Researcher: How does a small protein grip a surface where arginines are interspersed with acidic side chains and a few nonpolar ones? That is the problem at this site on the ferric uptake regulation protein from Pseudomonadota.

The target sequence is: MPTPDVSPAAHLIAARGGRVTRARIAVLEILQDSPRSLNHDDVAARLAADGMPHDRVTLYRTLDWLVEQGLAHRIIGPDRARRFKAGGETRSQHAHFHCDRCGHVLCLESIRPEEQFALPAGYQPERAELVFHGTCADCGRQRGTKA

The starting minibinder, our first working design, is: GVYRERIEAPLPGGLRLVRILEFPVESEEDRRRAEKLGRSLKNSIEDIALDAKGMSVEEFKKLIKKLIEAYKEDGDYGNVALLTATIEVAQ

The predicted pose of the binder on its target:
Amino acid sequence: MPTPDVSPAAHLIAARGGRVTRARIAVLEILQDSPRSLNHDDVAARLAADGMPHDRVTLYRTLDWLVEQGLAHRIIGPDRARRFKAGGETRSQHAHFHCDRCGHVLCLESIRPEEQFALPAGYQPERAELVFHGTCADCGRQRGTKA
Amino acid sequence: GVYRERIEAPLPGGLRLVRILEFPVESEEDRRRAEKLGRSLKNSIEDIALDAKGMSVEEFKKLIKKLIEAYKEDGDYGNVALLTATIEVAQ
Repeated sequence: MPTPDVSPAAHLIAARGGRVTRARIAVLEILQDSPRSLNHDDVAARLAADGMPHDRVTLYRTLDWLVEQGLAHRIIGPDRARRFKAGGETRSQHAHFHCDRCGHVLCLESIRPEEQFALPAGYQPERAELVFHGTCADCGRQRGTKA
Repeated sequence: GVYRERIEAPLPGGLRLVRILEFPVESEEDRRRAEKLGRSLKNSIEDIALDAKGMSVEEFKKLIKKLIEAYKEDGDYGNVALLTATIEVAQ
């Protein structure tokens, strides 16, 4: 019998020498498919919508493992639960948007600060960080009341 | 030498975890390993503490006990030790 098709996520997990489990595949794919960083509840809700049983213990272990293997990284927003994004160590390879209203941080993958801005001749950036601050679309739609 | 990682995390019920992790280091390779491990353990417990905001102490204790068993099964004795200290604070 032919083996089941191996998803790109399963291949990445196996390449790190890890056991390929449904939880690791599902969580990694959720992070890869998301245009923004996700907290634990965001990932749990997406798993439930995809028919995977919600298990908070498995989720902590899975996210922790993915970060340790460089398949995901943590993004820490102010006073909010930590958020996760697919991909290795963040050398500021993309921009972030911080919502001053709800505190969520959005990864703007199409904006790569090291590639988007010209530097003086002879300067070679090794690392760049770009963070926008403002009001996200959801908070703007809610009229942004402070009370 | 010794590498130390200080962990200070708010827990449910107004409780607080304060621990200093100590790792013996005899080489630069030992130090790099200790720093990576200490940071990983700190991040793990901080994630749990932030996610547990708003839980009752009893809900938190149940979560930590399940995590201890899961990490034992993984052979992750660093997290087992740290979580065990965490549940002692919640007594």

Modeller: All the structures and binding outcomes here are computed predictions, not measurements. The binder's first helix faces target residues including Arg74 and Arg82, while its second lies against the target helix bearing Val57, Tyr60 and Arg61.

Researcher: What does D47Q/D51N do in the first helix?

Modeller: It is predicted to be damaging. Binder Asp47 forms salt bridges with target Arg74 and Arg82, while binder Asp51 pairs with target Arg56 and hydrogen-bonds to Tyr60. Amides can hydrogen-bond but lack the charge, which may explain the loss. The variant cannot be placed reliably, so its contacts are unknown.

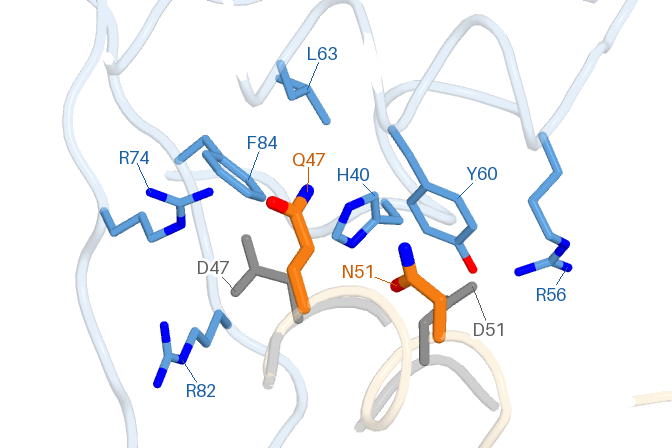
D47Q/D51N is overlaid on the earlier pose near target Arg56, Tyr60, Arg74 and Arg82, with old side chains gray, new ones orange and target residues blue. Dashes in these pictures mark polar contacts in a single prediction; the text goes by what most predictions agree on, which may be fewer bonds.

Researcher: And D47P/A70L, one mutation in each of those helices?

Modeller: The pair is predicted to destabilize the complex, and its docking is uncertain. Proline removes Asp47's charge and tends to break helices, while leucine might crowd target Arg61, where binder Ala70 rests. Either could be responsible.

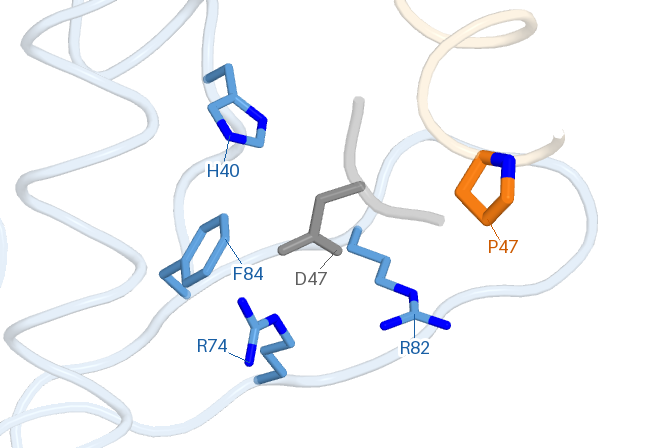
D47P is overlaid on the earlier pose beside target His40, Arg74, Arg82 and Phe84.

Researcher: What about R19V, in the second strand?

Modeller: That is predicted to be damaging. Binder Arg19 has no consistent target contact, and the variant has no dependable placement, so the contacts don't explain this result.

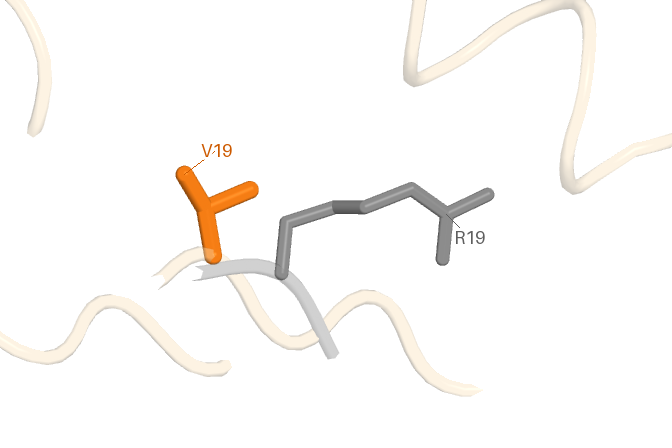
R19V is shown with no target residue near enough to draw.

Researcher: How does K66F/D74Q fare in the second helix?

Modeller: It is predicted to destabilize the complex. Binder Lys66 lies against target Val57, and binder Asp74 pairs with target Arg61. Losing that charge pair or adding a bulky ring could hurt, but the new arrangement is unresolved.

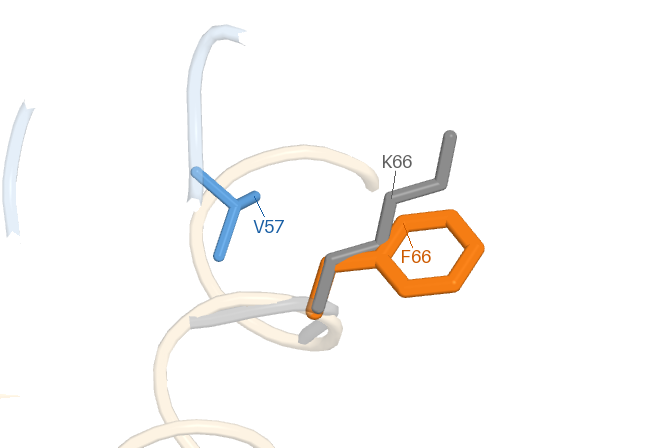
K66F is superimposed on the earlier pose next to target Val57.

Researcher: And L63A/K66W, in the same helix?

Modeller: This too is predicted to be damaging, with no trustworthy bound arrangement. Binder Leu63 nestles against target Arg56 and Tyr60. Alanine may leave a gap there, and tryptophan may be too large beside Val57; their effects cannot be separated.

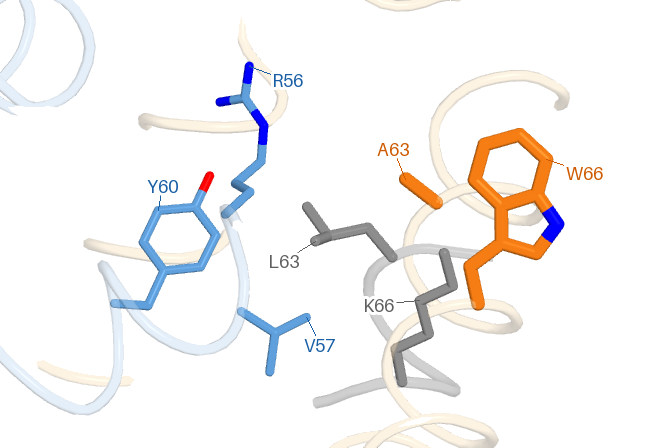
L63A/K66W is laid onto the earlier pose with target Arg56, Val57 and Tyr60.

Researcher: What happens with Y71L alone?

Modeller: Leucine is predicted to destabilize the complex. Binder Tyr71, in the second helix, rests against target Arg61. An aromatic ring offers arginine a broad, flat face that leucine lacks, a plausible reason, although leucine's own contacts remain uncertain.

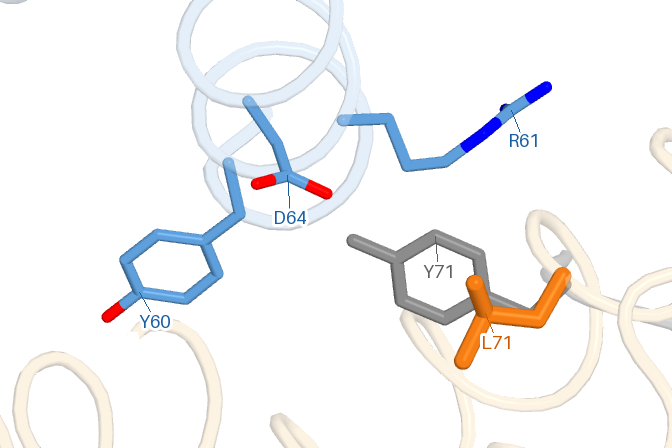
Y71L is overlaid on the earlier pose among target Tyr60, Arg61 and Asp64.

Researcher: What about D74E, a turn further along?

Modeller: It is predicted to be tolerated, with essentially no change. Glutamate keeps the salt bridge to target Arg61, suggesting that either length of acid can reach. The working design retains Asp74.

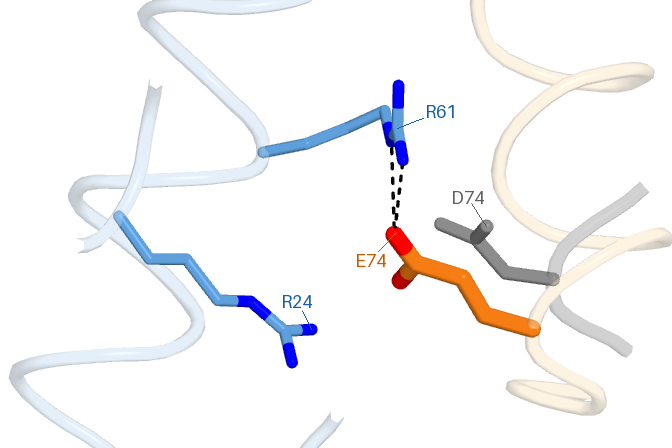
D74E is shown with target Arg24 and Arg61.

Researcher: And N79R, in the third helix?

Modeller: This mutation is predicted to stabilize the complex greatly. Binder Asn79 only grazes target Asp64, whereas arginine forms salt bridges with both Asp64 and Glu68. Its length and positive charge probably suit this acidic patch. Target Asp64 also gains a hydrogen bond from binder Ser44, and now has binder Asp47 as a like-charged neighbour instead of Asp76. N79R enters the working design.

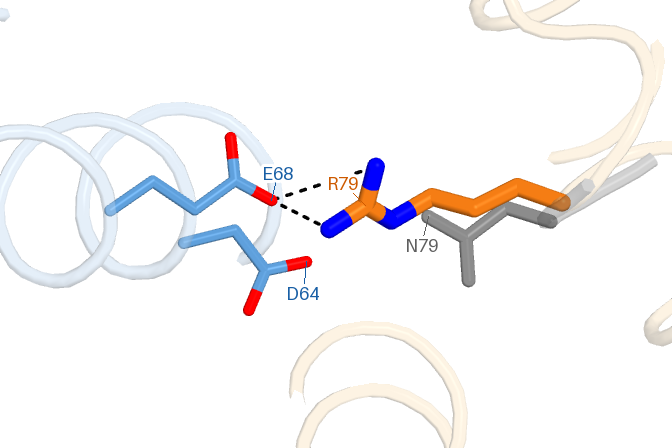
N79R is shown with target Asp64 and Glu68.

Researcher: On that background, what does D47N/L63F do?

Modeller: It is predicted to be severely damaging, and no reliable docking emerges. Asparagine cannot reproduce binder Asp47's salt bridges to target Arg74 and Arg82, while phenylalanine may fit less well than binder Leu63 against target Tyr60. Neither can be blamed alone.

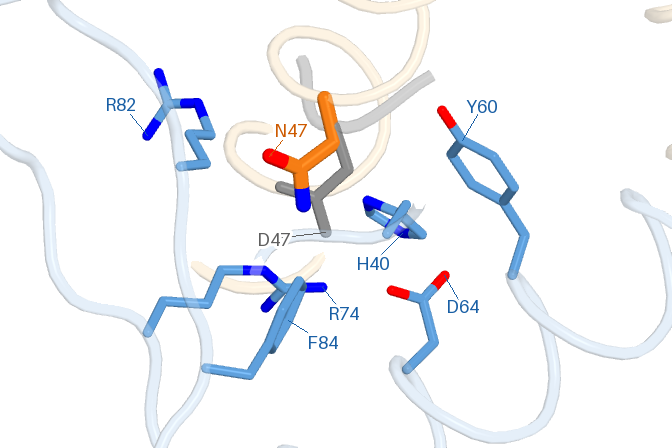
D47N is shown with target residues including His40, Arg74 and Arg82.

Researcher: How does Y71D compare with the working design?

Modeller: It is predicted to destabilize the complex. Here binder Tyr71 both lies against target Arg61 and hydrogen-bonds to Asp64. Aspartate trades those contacts for a salt bridge to Arg61, which also ends up touching binder Leu67 and near the positive binder Arg79. The new charge pair apparently cannot repay the lost tyrosine contacts and possible repulsion.

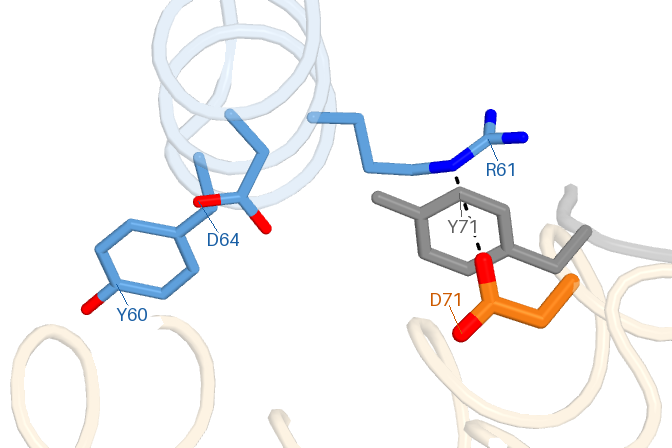
Y71D is shown among target Tyr60, Arg61 and Asp64.

Researcher: What about D47Y?

Modeller: Tyrosine there is predicted to be highly damaging. It hydrogen-bonds to target His40 and presses against His40, Tyr60 and Arg82, but the salt bridges to Arg74 and Arg82 disappear, and binder Asp51 loses its His40 contact. This single mutation suggests that charge matters more than added packing at position 47.

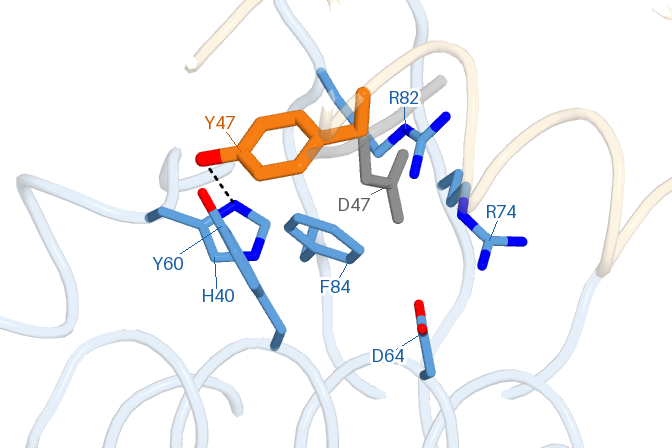
D47Y is shown with target His40, Tyr60, Arg74 and Arg82.

Researcher: And K66E?

Modeller: The charge reversal is predicted to destabilize the complex sharply. Glutamate only brushes target Val57, where lysine sat against it. Binder Asp51 also loses its salt bridge to target Arg56 and its contact with His40. Those losses may outweigh the packing gained by binder Leu63 and Arg79.

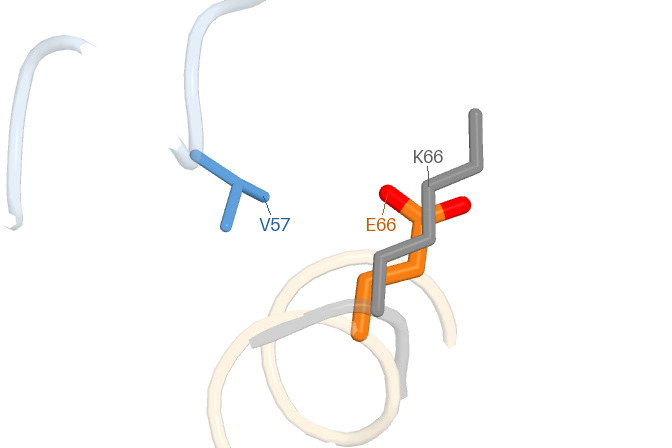
K66E is shown beside target Val57.

Researcher: What does K66I do at the same position?

Modeller: It is also predicted to be very damaging. Isoleucine still contacts target Val57, and binder Met55 and Leu63 gain contacts with target Arg56, so the contacts offer no explanation. Both single replacements remove a flexible, positive side chain, which might be what counts.

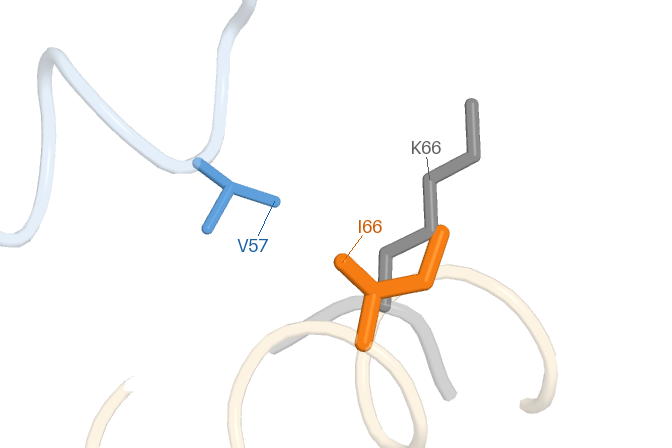
K66I is shown beside target Val57.

Researcher: Back in the first helix, what about L50D?

Modeller: That is predicted to be advantageous. Binder Leu50 leans on target Arg82; aspartate keeps that contact and adds a hydrogen bond to the arginine's backbone. Binder Asp47 also gains contact with target Phe84. A carboxylate can accept a backbone hydrogen bond as leucine's side chain cannot, which probably helps. L50D joins N79R in the working design.

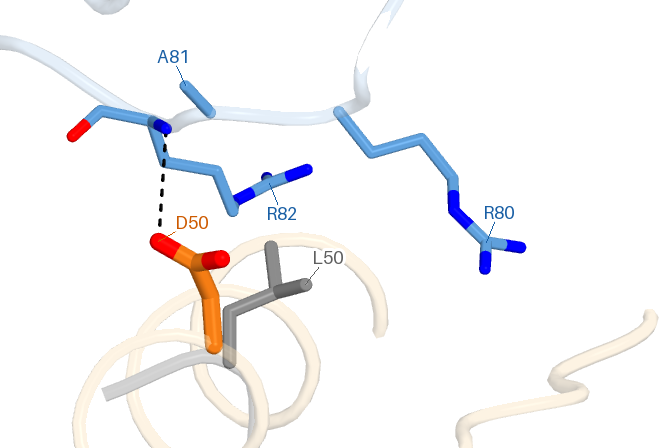
L50D is shown with target Arg80, Ala81 and Arg82.

Researcher: And E46L/G54K, in the first helix and the following loop?

Modeller: Together they are predicted to stabilize the complex, and both are carried forward. Binder Leu46 stays against target Arg82 but gives up glutamate's salt bridge, while position 54 has no lasting target contact before or after. Binder Asp47 loses packing with Arg82, though their salt bridge remains, and binder Arg39 is no longer near target Arg127. Less repulsion there might help, but neither mutation can be credited individually.

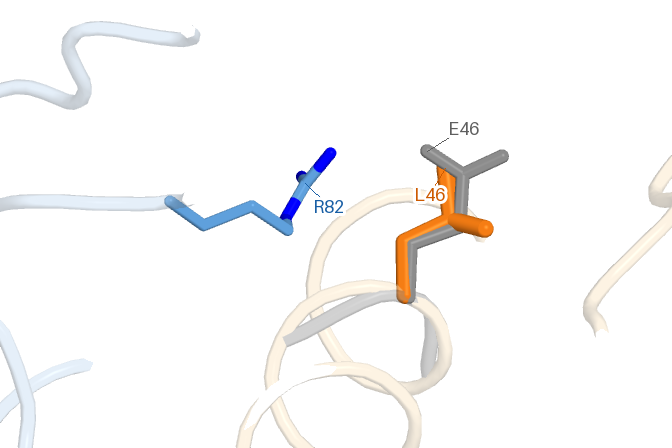
E46L is shown beside target Arg82.

Researcher: What does Y71V do?

Modeller: Valine is predicted to be strongly damaging, leaving the binder's placement uncertain. It has neither the ring that meets target Arg61 nor a hydroxyl for Asp64. Leucine and aspartate lack those features too, which plausibly links all three results.

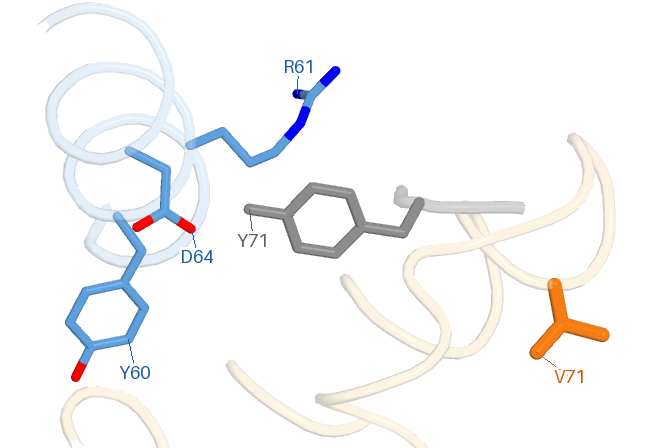
Y71V is overlaid on the earlier pose near target Tyr60, Arg61 and Asp64.

Researcher: Which design ranks best overall?

Modeller: The one carrying E46L/L50D/G54K/N79R. Its interface is confidently modelled, and the mutations together are predicted to stabilize the complex greatly relative to the start.

Its sequence is: GVYRERIEAPLPGGLRLVRILEFPVESEEDRRRAEKLGRSLKNSILDIADDAKKMSVEEFKKLIKKLIEAYKEDGDYGRVALLTATIEVAQ

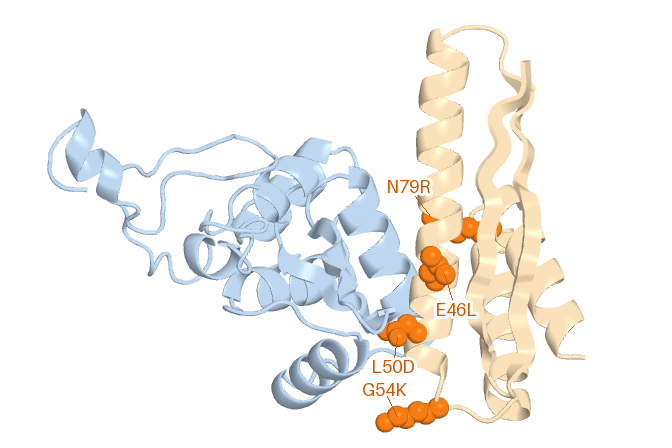
The whole final complex is shown with the target pale blue, the binder pale orange and side chains that differ from the start as orange spheres.

Researcher: So what does this target want from a binder?

Modeller: The predictions favor charges matched patch by patch. Binder Asp47 serves target Arg74 and Arg82, binder Asp51 serves target Arg56, and either acid at binder position 74 serves target Arg61. The acidic patch favors arginine at binder position 79, which in the final design keeps its salt bridge to target Asp64, though not to Glu68. Binder Asp50 supplies a hydrogen bond to the backbone of target Arg82.

Around those charges, the predictions favor binder Tyr71 against target Arg61 and Asp64, with nonpolar Ile48, Leu63 and Leu67 of the binder covering target Tyr60. Binder Leu46 and Lys54 are supported only as a pair. The predictions argue against removing the binder's charge at 47, swapping Tyr71 for a smaller aliphatic or acidic residue, or replacing Lys66 or Arg19, even though those last two make no steady contact in the final interface.